Q: The target is ADP-ribosyl cyclase/cyclic ADP-ribose hydrolase from Vitis: MASPSIQRPSSSSTSHSQWSYDVFLSFRGEDTRKSFTDHLYSALIRNNIHTFRDDEELPRGEEIAPELLKAIEESRIAIIVFSKTYAHSKWCLDELVKIMECKEERGQIVIPIFYNVDPSEVRKQTGICGEAFTRHEENADEERKEKIRKWRTAMEQAGNLAGHVAENR

The starting binder is: MRRRFRRRVLEFIREIEEAMETASPALSEILERLRRIYRILLELAELGFDDGAFVIVMNVRDQLREVLRELAR

In silico complex, binder last:
Amino acid sequence: MASPSIQRPSSSSTSHSQWSYDVFLSFRGEDTRKSFTDHLYSALIRNNIHTFRDDEELPRGEEIAPELLKAIEESRIAIIVFSKTYAHSKWCLDELVKIMECKEERGQIVIPIFYNVDPSEVRKQTGICGEAFTRHEENADEERKEKIRKWRTAMEQAGNLAGHVAENR
Amino acid sequence: MRRRFRRRVLEFIREIEEAMETASPALSEILERLRRIYRILLELAELGFDDGAFVIVMNVRDQLREVLRELAR
């Protein structure tokens, strides 16, 4: 004799049942894991925010795994920690493309954080971000060029979210 | 500069709290998570645990308009 309606009221509104996580956390581990991102993750967990942290779950050398794509789709909020070498990582860029797709198609809320990088560099792919894209474009065939266009579009979209900001200095 | 950062973030948190007053239960849960997230970000900035500078985005109100449309279905 279970009382399922008490624990999880099941109604005709089924769209909210797709949220397995409160937050999907996208970041470049080499840049921020032992500093900003670890502190952010710990605070999220301590505040009962169910958080998927992608850097420790991604297999090296693979394209985005289906499990990762599902975690992104099932997160209410995506937090993106842009950092010095974020755009050097094809895995981070693949995550970014998926996140921006979920924002456009499913209304996922995206919170970009620009850690030691200027939002304009992300939006315009200049500076260190520009160096990353120069490297991605070297000897690219047509299939790779199309993937890079998607990466650049996602970067621009995320950088455009920085229209109303506060800086902690 | 830190006073203006703190004030701006707190004002945004108040906007979230005000939106929660008229929100549906589902929207209110999302807003509550956002409120906690921005409080955490404020705390991290104030603790100054490293020399890192970060810029946080406070344009969530526009994104919430999209979410409200989906939740109203």

A: All structures and binding outcomes here are computed, not measured.

Q: The first round mutates the binder with Phe49Ile, in a loop resting on target His39. What happens?

A: The model finds it about as likely to bind, so the starting design remains the template. Isoleucine still meets His39, suggesting that this contact needs no aromatic ring.

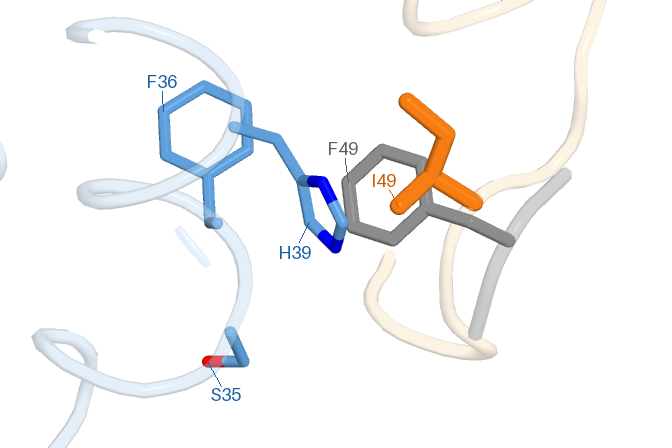
Phe49Ile beside target Phe36 and His39, with the old side chain gray, the new one orange and target residues blue. Each close-up shows one of several predicted models, with close polar atoms joined by dashes; a bond that most other predictions lack is treated as absent in the text.

Q: What about Phe5Leu + Arg33Lys? Phe5 lies against target Ala166, Glu167 and Asn168, while Arg33 forms a salt bridge with target Asp22.

A: Predicted binding hardly changes, and the template stays. Lysine preserves the positive charge and the bridge. Leu5 has no lasting contact, so that patch seems dispensable.

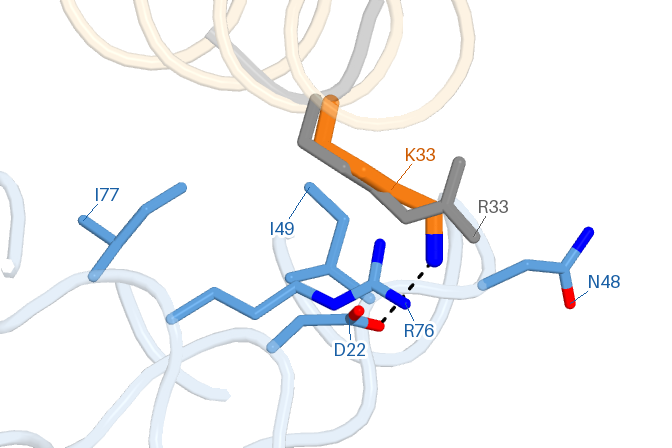
Arg33Lys near target Asp22 and Arg76.

Q: And Leu34Phe + Phe54Tyr? Leu34 touches target Ile77 and Ile109; Phe54 touches target Phe36, Ile113, Tyr115 and Asn168.

A: By the model, this pair is far less likely to bind. Phe34 keeps both partners, but Tyr54 makes only a backbone hydrogen bond, with target Phe114. Its hydroxyl may suit the largely nonpolar site poorly, though either mutation could be responsible.

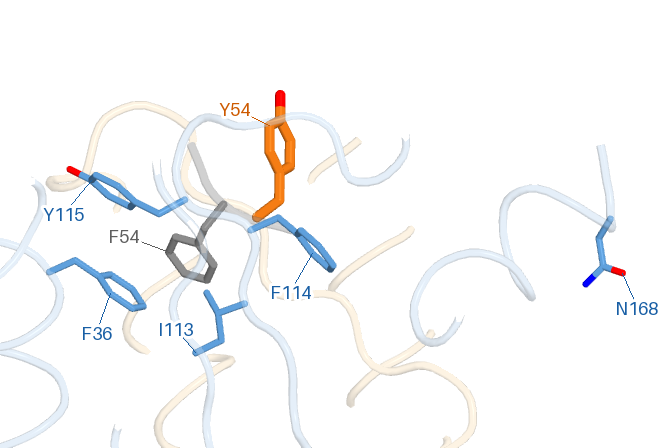
Phe54Tyr near target Phe36, Ile113 and Tyr115.

Q: Next is Arg8Ile + Ile37Thr. Arg8 hydrogen-bonds to the backbone of target Val165, and Ile37, in the second helix, sits against target Ile77, Ile79 and Ile111.

A: The predicted chance of binding falls sharply. Ile8 loses the bond, and Thr37 only grazes the isoleucines. A smaller, polar residue probably fills that greasy surface badly, but the two effects aren't separated.

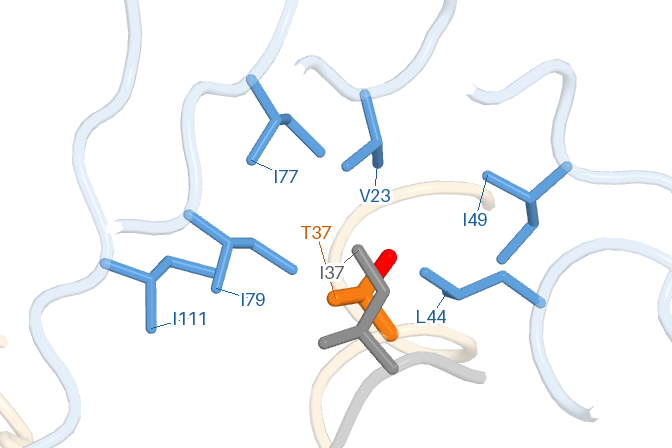
Ile37Thr facing target Ile77, Ile79 and Ile111.

Q: Leu41, a turn further along, contacts target Ile113. How does Leu41Asn fare?

A: It is much less likely to bind, according to the model. Asn41 holds no steady contact, plausibly because a polar amide is a poor partner for a hydrocarbon side chain.

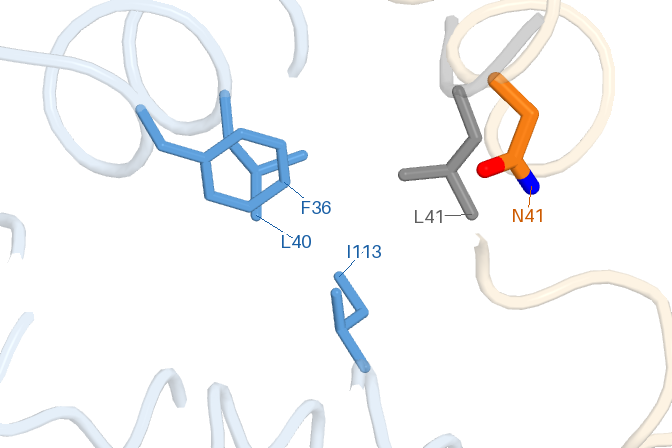
Leu41Asn near target Phe36, Leu40 and Ile113.

Q: What of Ile37Val + Met58Ala? Ile37 meets the three target isoleucines, and Met58, in the third helix, lies along target His164, Val165 and Ala166.

A: The model rates binding as less likely. Both shorter side chains only brush the target, and the backbone hydrogen bond from position 58 to His164 disappears. Lost bulk at either position could explain it.

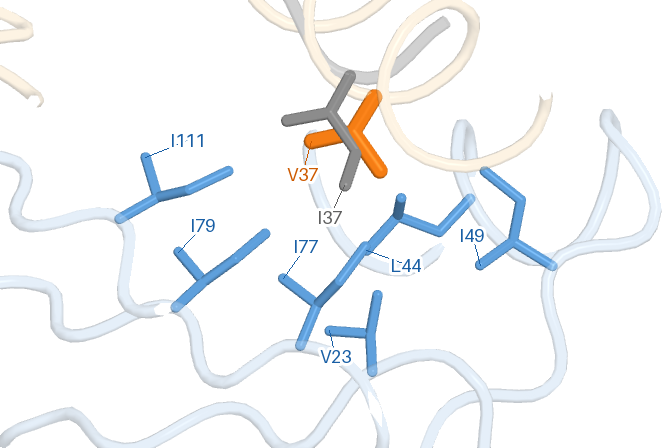
Ile37Val facing target Ile77, Ile79 and Ile111.

Q: Leu41Ala returns to the leucine against target Ile113. What is the result?

A: Binding becomes far less likely in the prediction, and the model cannot place the binder reliably. Since alanine is nonpolar, this and the asparagine result suggest that position 41 needs size as well as hydrophobicity.

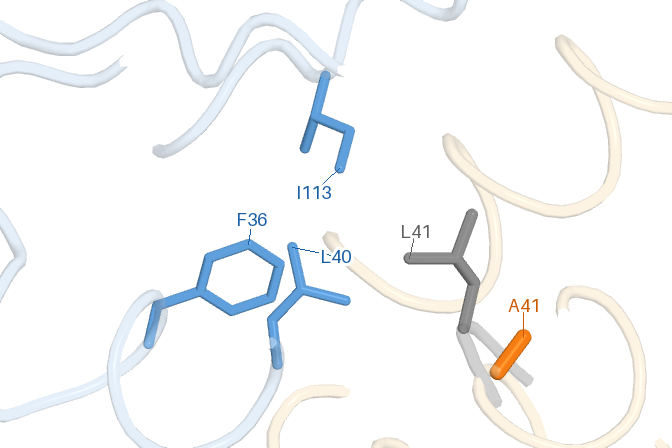
Leu41Ala near target Phe36, Leu40 and Ile113.

Q: And Arg8Leu + Met58Lys? Both original residues engage the target's stretch from His164 to Ala166.

A: This design is less likely to bind, by the model. Neither replacement stays in contact. Leucine cannot donate arginine's hydrogen bond, and charged lysine may pack less well than methionine; their shares are unknown.

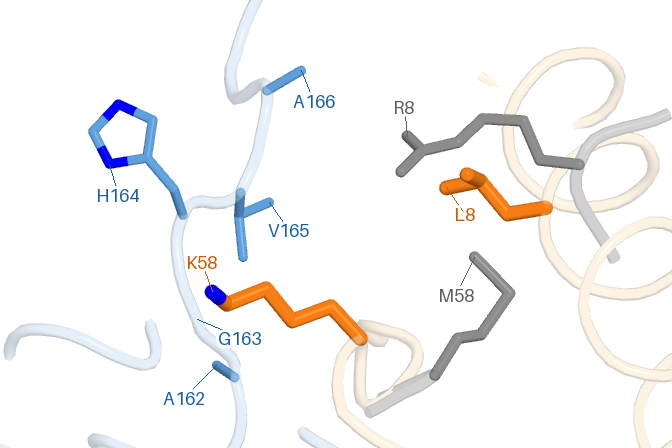
Arg8Leu + Met58Lys beside target His164, Val165 and Ala166.

Q: Now Gly52Glu + Ile56Ser. Gly52 skims target Tyr115, Asn116 and Asn168, and Ile56 makes a backbone hydrogen bond with target Ala166.

A: The predicted odds are about level, leaving the template unchanged. The binder shifts, with Glu52 hydrogen-bonding to target Tyr115 and Asn116, and Ser56 to the backbone of target Leu161. These gains may simply offset losses, including Phe5's contacts.

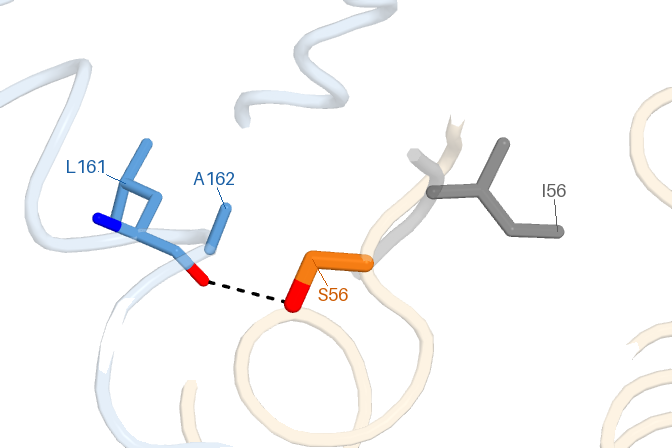
Ile56Ser near target Leu161 and Ala162, with the old binder laid onto the new pose.

Q: What does Phe5Val + Ile40Glu do? Phe5 covers target Ala166 to Asn168, and Ile40 nestles against target Ala43, Leu44 and Asn47.

A: The model makes it far less likely to bind and finds no dependable placement. Because losing Phe5's contacts was tolerated earlier, a charge on Ile40's mostly nonpolar patch is the likelier cause, though it isn't tested alone.

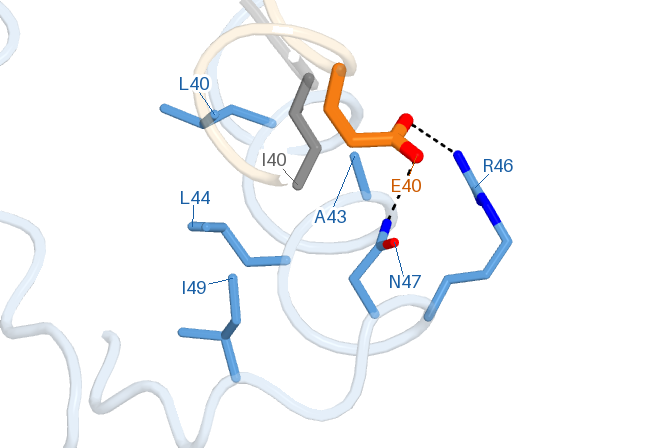
Ile40Glu near target Ala43, Leu44 and Asn47.

Q: How about Ile37Leu, at the contact with target Ile77, Ile79 and Ile111?

A: Its computed likelihood of binding drops steeply. Leucine reaches only Ile79. The two residues have the same size and similar hydrophobicity, so isoleucine's branching close to the backbone appears to matter.

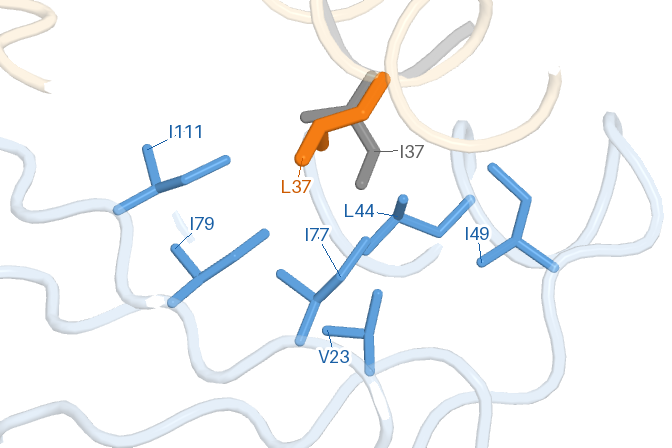
Ile37Leu facing target Ile77, Ile79 and Ile111.

Q: Asn59, in the third helix, touches target Leu161 and hydrogen-bonds to its backbone. What follows from Asn59Arg?

A: The binder is more likely to bind, by the model, and this becomes the template. Arg59 lies against target Pro119 as the pose shifts. Binder Ile56 gains target Tyr115, binder Val60 gains target Ile111, and binder Gln63 bonds to the backbone of target Pro112, while Phe5 lets go. The longer side chain seems to favor a better seating of this helix.

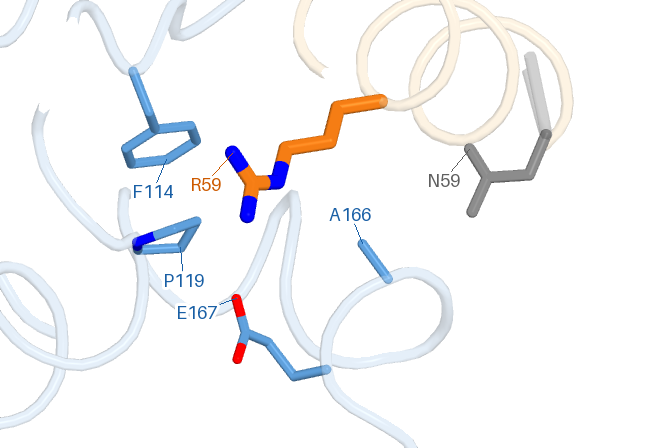
Asn59Arg near target Phe114 and Pro119, with the old binder laid onto the new pose.

Q: Then comes Glu29Asp + Ile37Ser. In this template Glu29 has no steady partner, and Ile37 touches target Ile77.

A: Predicted binding is far less likely, with no trustworthy pose. Small, polar serine is the probable cause, in line with the other replacements of Ile37, although Asp29 could contribute.

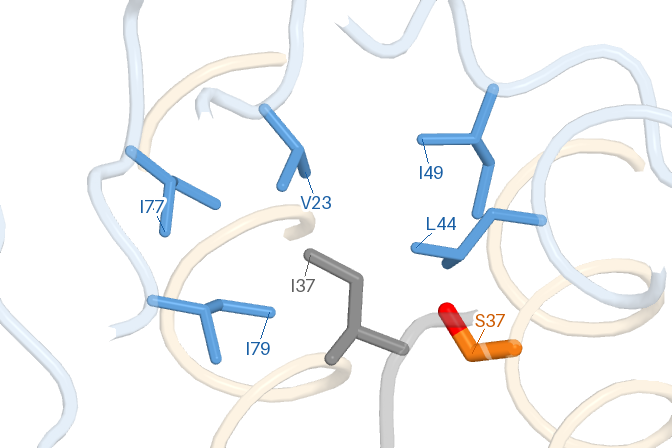
Ile37Ser near target Ile77 and Ile79.

Q: And Arg36Thr + Asp50Tyr? Arg36 touches target Asn47 and Ile49 and bonds to Asn47's backbone; Asp50 rests on target Tyr115.

A: The pair lowers the modelled chance of binding. Thr36 keeps the packing without the bond, and Tyr50 meets target Phe36. The binder moves, parting Arg59 from target Pro119, so either mutation may disturb the new seating.

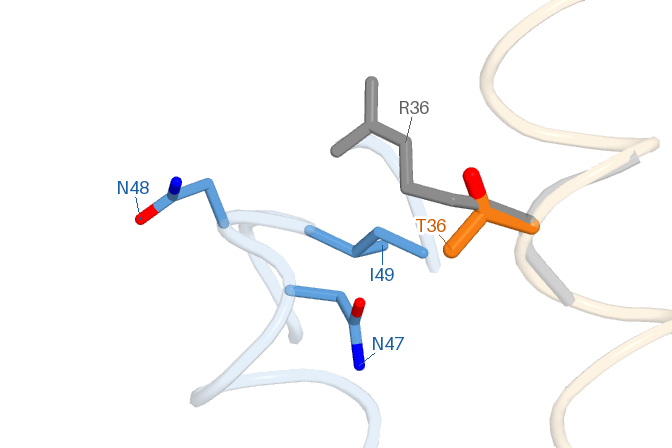
Arg36Thr beside target Asn47, Asn48 and Ile49.

Q: What about Glu29Gln + Asp62Leu? Glu29 lacks a lasting contact, and Asp62 just brushes target Val165.

A: The model considers it less likely to bind. Neither new residue engages the target, yet the pose shifts and binder residues 56, 59 and 63 lose contacts. Local contacts don't explain why.

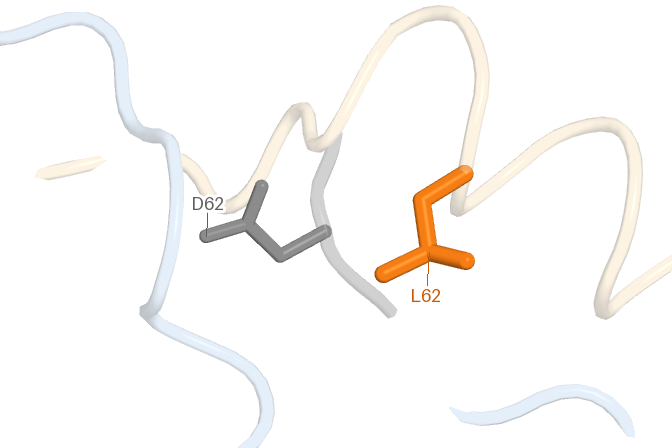
Asp62Leu, with the old binder laid onto the new pose and no target residue close enough to draw.

Q: Next, Ile30Thr + Gln63Arg. Ile30 grazes target Arg76 and Ile109, while Gln63 touches target Pro112 and bonds to its backbone.

A: Binding is more likely by the model, and both mutations enter the template. Thr30 hydrogen-bonds to target Arg76. Arg63 bonds to the backbone of target Val110 and lies against target Pro112 and Leu161, despite the like charge of nearby target Lys103. Either the new hydroxyl or arginine's reach could account for the gain.

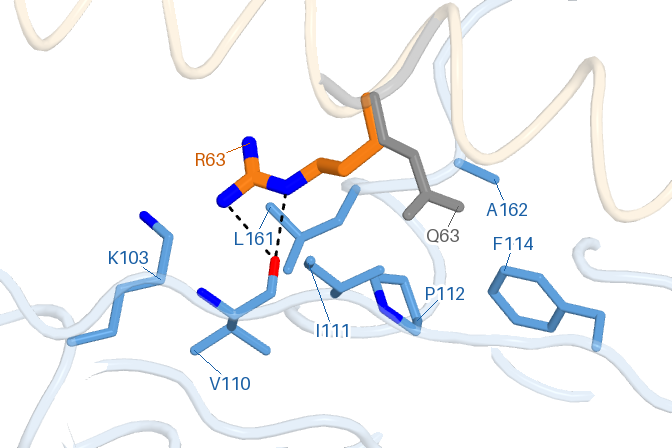
Gln63Arg among target Lys103, Val110, Pro112 and Leu161.

Q: How does Met1Asp + Ala26Glu do? Met1 has no regular contact, and Ala26 only skims target Arg76.

A: It is predicted to be about as likely to bind, so the template stands. Asp1 stays free, while Glu26 forms a salt bridge with Arg76 and a hydrogen bond with target Trp19. Such bonds may barely repay the cost of displacing water.

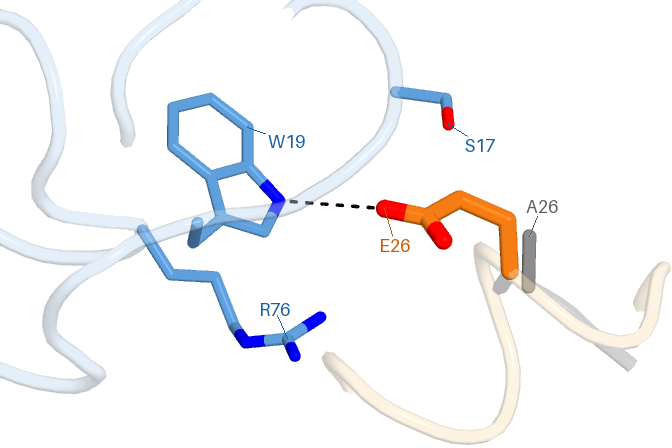
Ala26Glu near target Trp19 and Arg76.

Q: And Asp50Glu, where the loop's aspartate lightly touches target Tyr115?

A: The model judges it far less likely to bind. Glu50 makes no steady contact, and the binder shifts, costing Ile56, Arg59 and Val60 contacts. Perhaps short aspartate helps shape the loop, which would also fit the tyrosine result, but its slight contact doesn't explain so large a loss.

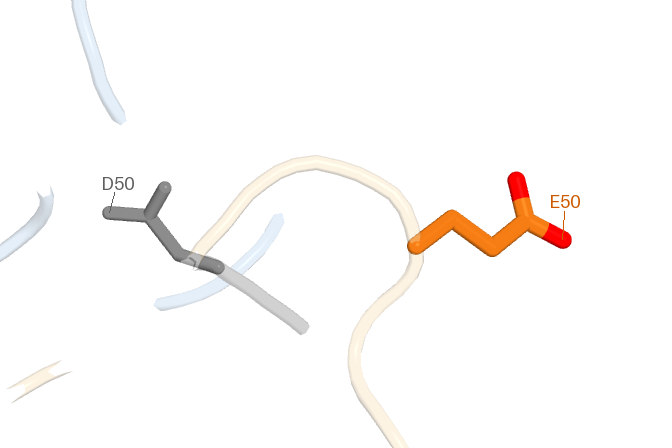
Asp50Glu, with the old binder laid onto the new pose and no target residue close enough to draw.

Q: Which design is best overall?

A: The one carrying Ile30Thr + Asn59Arg + Gln63Arg. By the model it is far more likely to bind than the start, with a confidently predicted interface. Its sequence is: MRRRFRRRVLEFIREIEEAMETASPALSETLERLRRIYRILLELAELGFDDGAFVIVMRVRDRLREVLRELAR

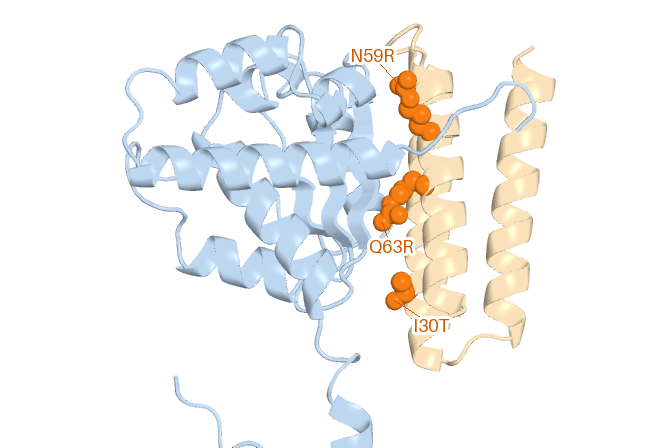
The final complex, with the target pale blue, the binder pale orange and side chains that differ from the start as orange spheres.

Q: What does this target want from a binder?

A: The predictions favor well-fitted hydrophobic side chains on the second and third helices. Binder Leu34, Ile37, Ile56, Val60, Leu64 and Val67 cover the target's strands at Ile77, Ile79, Ile109, Ile111 and Ile113. Binder Ile40 and Leu44 meet the target helix running from His39 to Asn47. Position 37 favors isoleucine specifically, and 41 a bulky nonpolar residue, even though Leu41 has no steady contact in the final pose.

Around that core, they favor a positive charge at binder position 33 for target Asp22, and binder Glu29 and Thr30 for target Arg76. Arginines at binder positions 36 and 63 reach the target's backbone, and one at 59 reaches target Pro119.

They disfavor shrinking the core or making it polar, and replacing Asp50. Even conservative mutations can be costly in the model, and extra polar bonds at the rim need not improve predicted binding.